The target is a bacterial WXG100 family type VII secretion target protein.

Target sequence: MALNPQQYAQLKAFRDLIATTMDRLGQAQSQAALSQTVGDIAPRWDDVDGDFANVLRDVGNSVWTMPFAQVRPTVSAIVGHLGQQLGEVDQELASG

Starting binder, a nanobody numbered sequentially rather than by an antibody scheme: EVQLVESGGGLVQAGGSLRLSCVASGITSSSRLMAWYRQPPGNERDWVATIFRGDPEYADSVKGRFTVSRDNAKNTLYLQMNSLEPEDTATYYCWDLLRRIWGQGTLVTVSS

A model of the two together, with the target as the first chain:
Amino acid sequence: MALNPQQYAQLKAFRDLIATTMDRLGQAQSQAALSQTVGDIAPRWDDVDGDFANVLRDVGNSVWTMPFAQVRPTVSAIVGHLGQQLGEVDQELASG
Amino acid sequence: EVQLVESGGGLVQAGGSLRLSCVASGITSSSRLMAWYRQPPGNERDWVATIFRGDPEYADSVKGRFTVSRDNAKNTLYLQMNSLEPEDTATYYCWDLLRRIWGQGTLVTVSS
Repeated sequence: MALNPQQYAQLKAFRDLIATTMDRLGQAQSQAALSQTVGDIAPRWDDVDGDFANVLRDVGNSVWTMPFAQVRPTVSAIVGHLGQQLGEVDQELASG
Repeated sequence: EVQLVESGGGLVQAGGSLRLSCVASGITSSSRLMAWYRQPPGNERDWVATIFRGDPEYADSVKGRFTVSRDNAKNTLYLQMNSLEPEDTATYYCWDLLRRIWGQGTLVTVSS
């Protein structure tokens, strides 16, 4: 059945969080930028997907233990996952 | 204490196949991000593949030939390597993002 207004607003907020996270991660071009981006974004995920919030924090910490170029593919894998999630949310929003 | 143990390496002729395994000790989260890296002789460690929540990503050099997968019930990460080339010769390492640890590696030698 169609989403009621509260359900729609909640799903829209989740959609916007996913999209913002993807954009911010994609814009981080350095070790310092990634660390700052994660610090800004991970807390937004604490009440939405706490395990994912911790994955983001772990990515931010890994740039101090391995070269940024070696961390970039991990960031890309996370963005790819978020992209699939965004597509699912967008389909749900369009149906309702 | 958490450890990663890679296995399945060996000597194989070009065109052959190998399947690497990485067993993680301890309790693991289904949200865990894991990856394969490799270090060719005399070179830096290079990324090979990552899997996060069932979503794999691959380096261009291995796309279509390698497949990463994970069996959460067995806490095991796999790397299926097909159509092996001499350039794939390296020590292969499993990496666990959550604990930021490496395994000891397993040597893959591809002879021409």

Every structure and binding outcome described here is a computational prediction, not a measurement.

## Leu97 to Phe

The first variant changes the binder's Leu97, in the CDR3 loop, to Phe. The leucine rests against Asp58 and Val59 on a target helix. Predicted binding is greatly improved, and this variant becomes the template for further substitutions.

Phe97 keeps the contact with Val59 and reaches the target's Ser62 and Thr74. Its broad ring probably fills the space between these small side chains better than leucine does. Elsewhere, the binder's Thr50 gains a hydrogen bond to Thr74, while its Arg100 loses a salt bridge to Asp58.

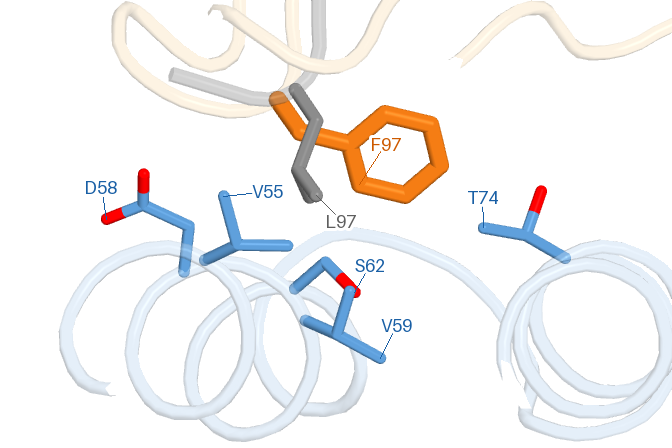
Leu97 to Phe, with the old side chain in gray, the new one in orange, and target residues Val55, Asp58, Val59, Ser62 and Thr74 in blue. Dashes in these pictures mark polar contacts in a single prediction; only those that persist from model to model count as bonds in the text.

## Asp55 to Gly

In the binder's CDR2, Asp55 forms a hydrogen bond with the target's His81. Changing it to Gly is predicted to be harmless but no real help, and the template keeps Asp.

Glycine has no side chain and makes no lasting contact with the target. The hydrogen bond may be worth little, as is common when water competes for both partners, or new contacts from the binder's Arg32 and Leu33 may offset its loss.

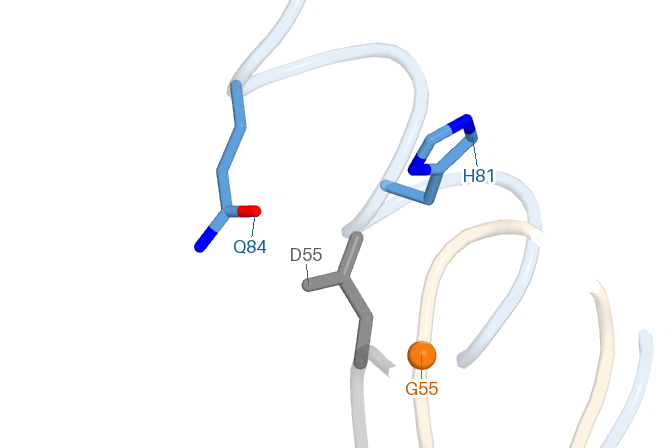
Asp55 to Gly, shown with the target's His81 and Gln84.

## Asp55 to Glu

The same aspartate, bonded to the target's His81, now becomes Glu. Predicted binding is essentially unchanged, so the template stands.

Glutamate carries the same charge on a side chain one carbon longer, and it also hydrogen bonds to His81. The extra reach finds no new partner.

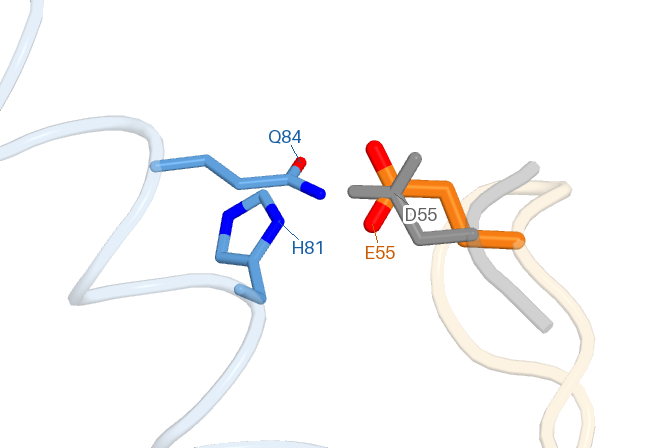
Asp55 to Glu beside the target's His81 and Gln84.

## Phe97 to Ala

This variant trims the binder's Phe97, which lies against the target's Val59, Ser62 and Thr74, to Ala. The substitution is computed to be highly unfavorable and is discarded.

The nanobody no longer has a reliably predicted position on the target, so new contacts cannot be described. A methyl group presumably leaves empty most of the space the ring filled.

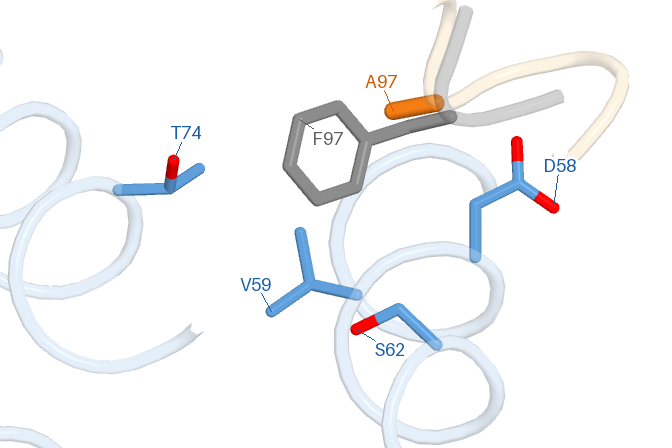
Phe97 to Ala, with the target's Asp58, Val59, Ser62 and Thr74.

## Arg53 to Leu

The binder's Arg53, in CDR2, makes a salt bridge with Asp49 in a target loop and leans on the target's His81. With Leu in its place, predicted binding stays about the same, and the template retains Arg.

Leu53 settles against the target's Phe52 and Val55. The binder's own Phe52 gives up those residues and picks up the target's Ala77. Nonpolar contact from the leucine plausibly makes up for the missing salt bridge.

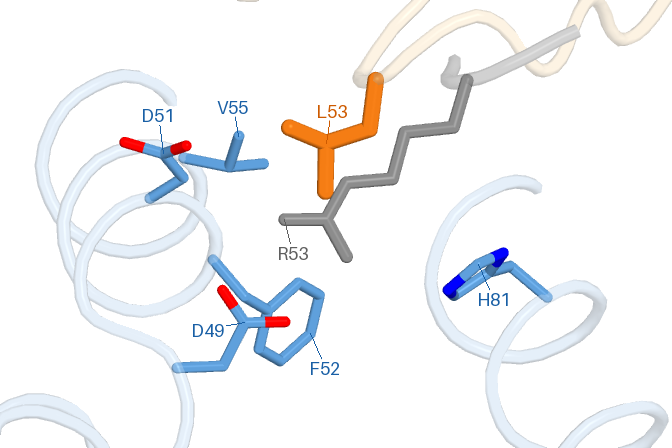
Arg53 to Leu among the target's Asp49, Asp51, Phe52, Val55 and His81.

## Thr50 to Arg

Here Arg replaces the binder's Thr50, a CDR2 residue that hydrogen bonds to the target's Thr74. The change is predicted to be very harmful, and Thr stays.

The prediction yields no dependable arrangement of the complex. Threonine sits close to the target helix, so a long, charged side chain may simply have nowhere to go. This one substitution cannot separate crowding from the cost of the charge or the lost hydrogen bond.

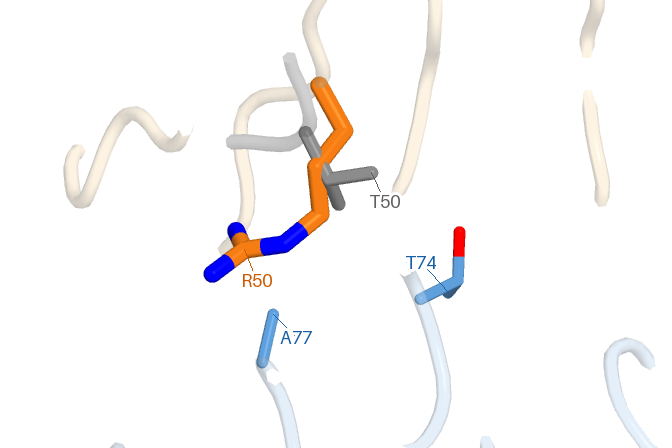
Thr50 to Arg, shown with the target's Thr74 and Ala77.

## Phe97 to Asp

The binder's Phe97, in contact with the target's Val59, Ser62 and Thr74, is changed to Asp. Predicted binding is sharply reduced, and the template keeps Phe.

As with alanine, the way the proteins meet becomes uncertain. Aspartate lacks the ring's bulk and would put a negative charge beside nonpolar Val59 and near the target's Asp58, both likely drawbacks.

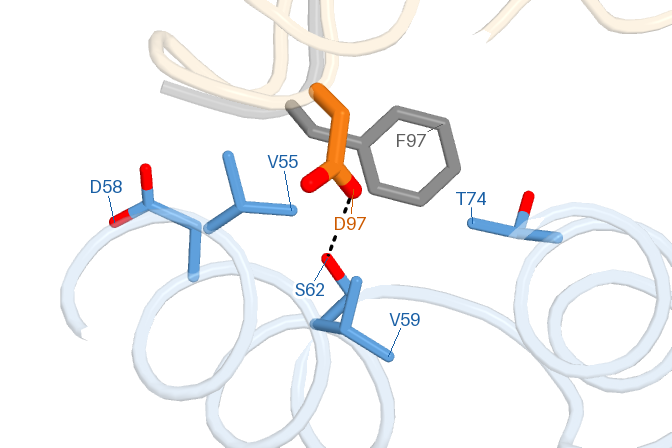
Phe97 to Asp, with the target's Val55, Asp58, Val59, Ser62 and Thr74.

## Leu98 to Ser

The binder's Leu98, in CDR3, only grazes the target's Asp58. Substituting Ser is predicted to be helpful, and the variant becomes the template, carrying both Phe97 and Ser98.

Serine also makes only marginal contact with Asp58 in this model, while the binder's Arg32 gains contact with the target's Asn54. The contacts do not clearly explain the gain, though a small polar group may suit an acidic neighbor better than leucine does.

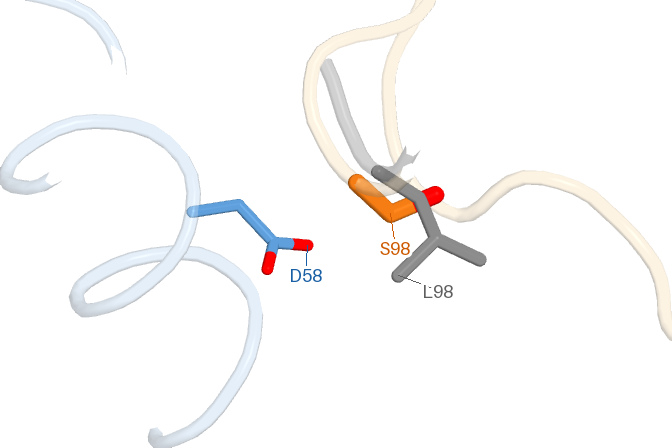
Leu98 to Ser next to the target's Asp58.

## Asp55 to Tyr

Tyr now takes the place of the binder's Asp55, which touches and hydrogen bonds to the target's His81. This is computed to be favorable, so Tyr55 joins Phe97 and Ser98 in the template.

The tyrosine lies along a target helix, across Ala77, Gly80, His81 and Gln84. Alanine and glycine leave a shallow surface that a flat ring can cover. Since Gly and Glu made little difference at position 55, the benefit probably comes from this added coverage. In the binder's framework, Asp46 and the backbone of Trp47 also gain hydrogen bonds to the target's Gln70.

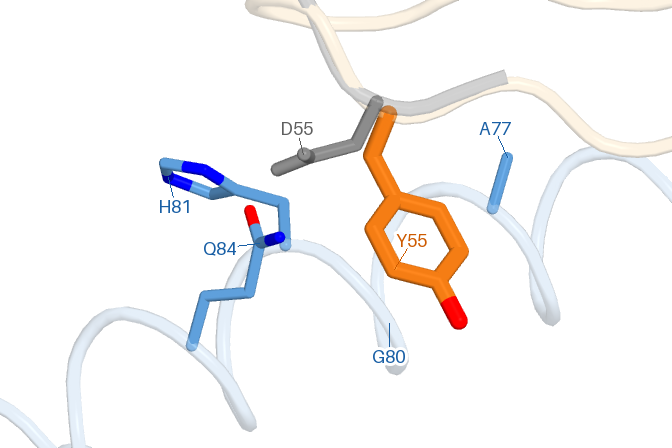
Asp55 to Tyr, with the target's Ala77, Gly80, His81 and Gln84.

## Arg53 to Gln

This variant puts Gln in place of the binder's Arg53, which pairs with the target's Asp49 and touches His81. Predicted binding is greatly reduced, and Arg is kept.

Gln53 merely brushes the target's Asp49, Asp51, Phe52, Val55 and His81, and the binder's Arg32 loses contact with the target's Asn54 and Val55. Glutamine seems to offer neither arginine's charge pairing nor leucine's nonpolar contact. Leucine was tested on an earlier template, however, so that comparison is indirect.

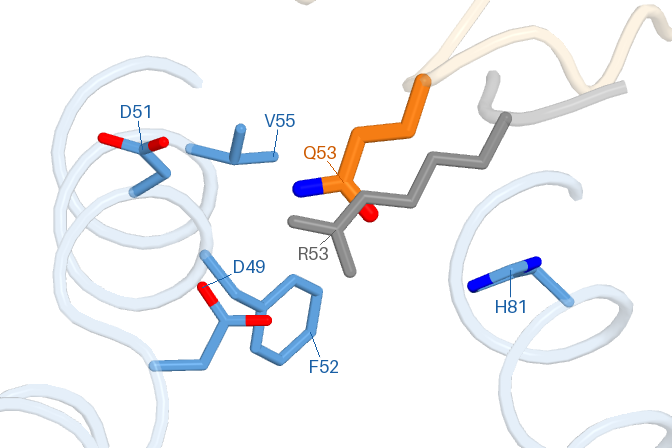
Arg53 to Gln among the target's Asp49, Asp51, Phe52, Val55 and His81.

## Arg32 to Leu

In the current template, the binder's Arg32, in CDR1, rests on the target's Asn54 and Val55 and forms a salt bridge with Asp58. A change to Leu is predicted to be harmful and is not adopted.

Leu32 touches the target's Asp51 and Val55 but cannot pair with Asp58, and a nonpolar side chain is probably a poor match for this acidic stretch. Farther away, the binder's Asp46 and Trp47 lose their hydrogen bonds to the target's Gln70.

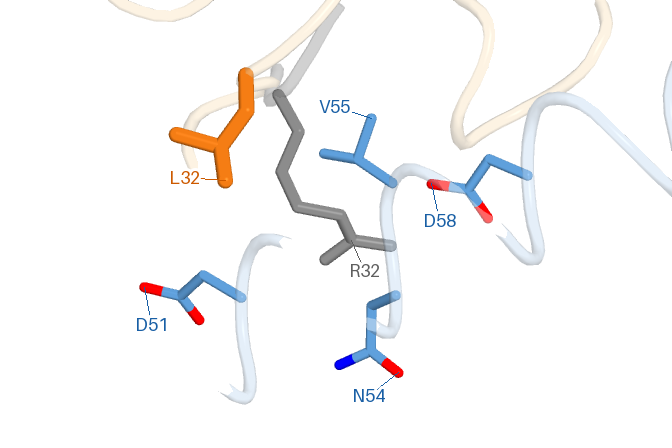
Arg32 to Leu, with the target's Asp51, Asn54, Val55 and Asp58.

## Arg32 to Gln

The binder's Arg32, with its contacts to the target's Asn54, Val55 and Asp58, is next changed to Gln. The result is computed to be unfavorable, leaving the template as it is.

Gln32 turns to the target's Asp51 and hydrogen bonds to it. That neutral bond apparently does not replace the salt bridge to Asp58, and the same framework bonds to Gln70 are lost again.

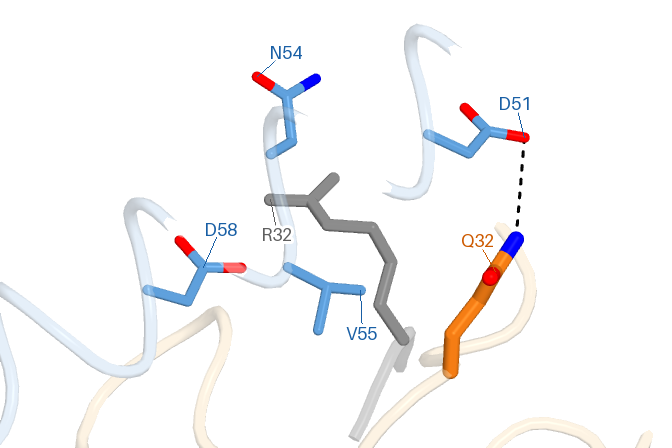
Arg32 to Gln beside the target's Asp51, Asn54, Val55 and Asp58.

## Phe97 to Leu

With Ser98 and Tyr55 in place, the binder's Phe97 is returned to Leu, removing the ring that touches the target's Val59, Ser62 and Thr74. The reversal is predicted to be very harmful, so Phe remains.

Leucine again contacts Asp58 and Val59 without reaching Ser62 or Thr74, and the binder's Arg32 loses its salt bridge. The later substitutions evidently do not make the ring dispensable, and being nonpolar does not seem to be enough here.

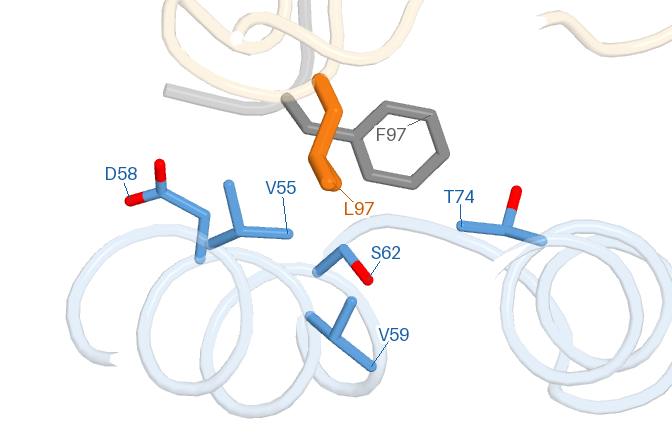
Phe97 to Leu, with the target's Val55, Asp58, Val59, Ser62 and Thr74.

## Ser98 to Thr

The binder's Ser98, which in the current template hydrogen bonds to the target's Asp58, becomes Thr. The substitution is predicted to be harmless, with no clear gain, and Ser is retained.

Threonine preserves the hydrogen bond and fits a little more closely against Asp58. Either small hydroxyl-bearing side chain appears to serve.

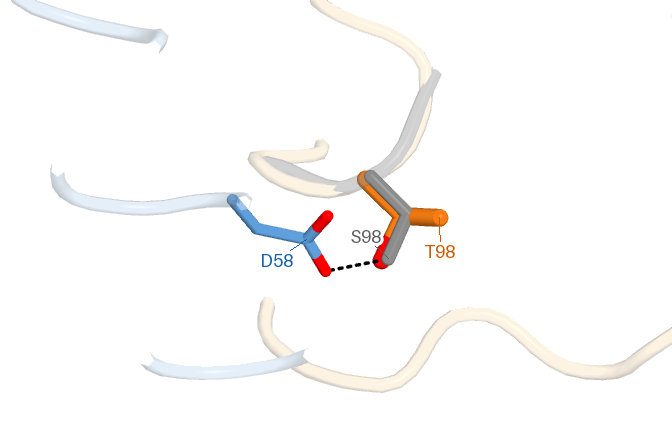
Ser98 to Thr next to the target's Asp58.

## Phe97 to Trp

This variant enlarges the binder's Phe97, seated on the target's Val59, Ser62 and Thr74, to Trp. Predicted binding is reduced, though less severely than with Ala, Asp or Leu, and the template keeps Phe.

Trp97 holds the same contacts and extends to the target's Met66 and Val71. Yet the binder's Arg32 loses contact with the target's Asn54, and its Asp46 loses the bond to Gln70. The larger ring may nudge the nanobody out of position, a reminder that touching more residues need not mean a better fit.

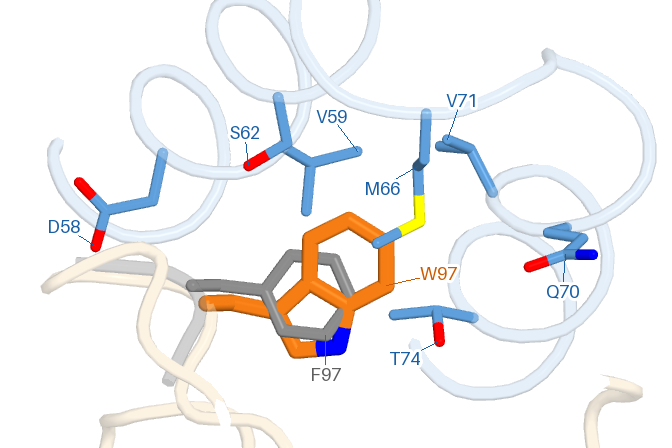
Phe97 to Trp, with the target's Asp58, Val59, Ser62, Met66, Gln70, Val71 and Thr74.

## Arg32 to Asn

Asn replaces the binder's Arg32, which lies on the target's Asn54 and Val55 and pairs with Asp58. The change is computed to be unfavorable, and Arg stays.

The short asparagine finds no consistent partner, although the binder's Ser31 now touches the target's Asp51. All the replacements tried at position 32 lose the salt bridge and the bonds from Asp46 and Trp47 to Gln70, suggesting that arginine's reach and charge help position the whole nanobody.

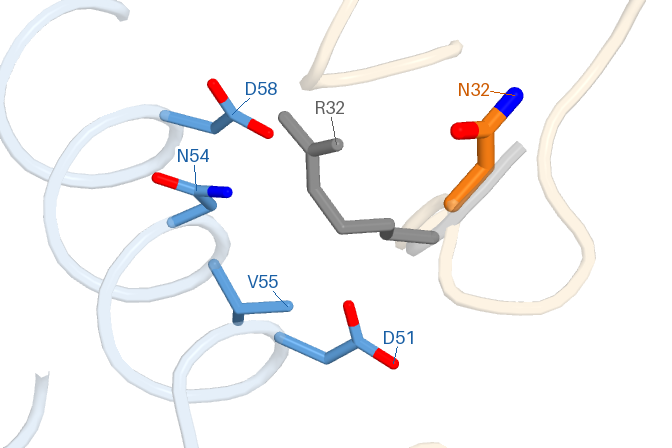
Arg32 to Asn, with the target's Asp51, Asn54, Val55 and Asp58.

## What this target wants from a binder

The best design combines Leu97 to Phe, Leu98 to Ser and Asp55 to Tyr. Its interface is modelled with confidence, and its predicted binding is greatly improved over the start.

Final sequence: EVQLVESGGGLVQAGGSLRLSCVASGITSSSRLMAWYRQPPGNERDWVATIFRGYPEYADSVKGRFTVSRDNAKNTLYLQMNSLEPEDTATYYCWDFSRRIWGQGTLVTVSS

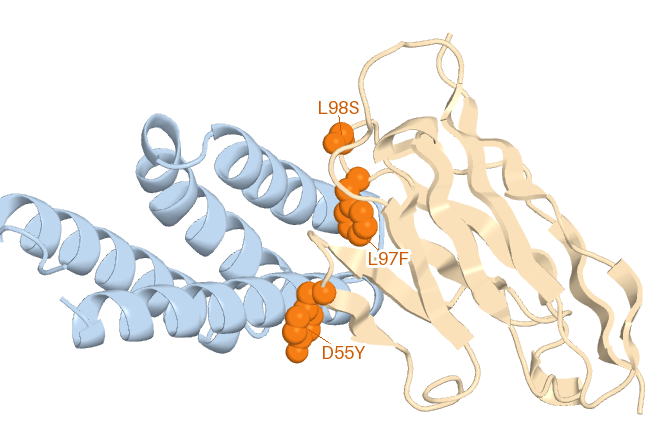
The whole final complex, with the target in pale blue, the binder in pale orange, and side chains that differ from the start as orange spheres.

The predictions favor aromatic rings on the target's helical surface: Phe at binder position 97, against Val59, Ser62 and Thr74, and Tyr at 55, spanning Ala77 to Gln84. Beside the target's Asp58, they favor Arg at binder position 32 and Ser or Thr at 98. Binder position 53 suits Arg, paired with the target's Asp49, though Leu was tolerated in an earlier template. At binder position 50, Thr supplies a compact hydrogen-bond partner for the target's Thr74.

Other modelled contacts were never varied, so their importance is untested. The binder's Phe52 lies on the target's Phe52, Val55, Ile78 and His81. Its Tyr37, Arg45, Asp46 and Trp47 surround the target's Gln70, and its Trp95 and Trp102 cover the target's Met66.

In the binder, the predictions argue most strongly against Ala, Asp or Leu at 97, Arg at 50 and Gln at 53. They also disfavor the oversized Trp at 97 and uncharged replacements for Arg32.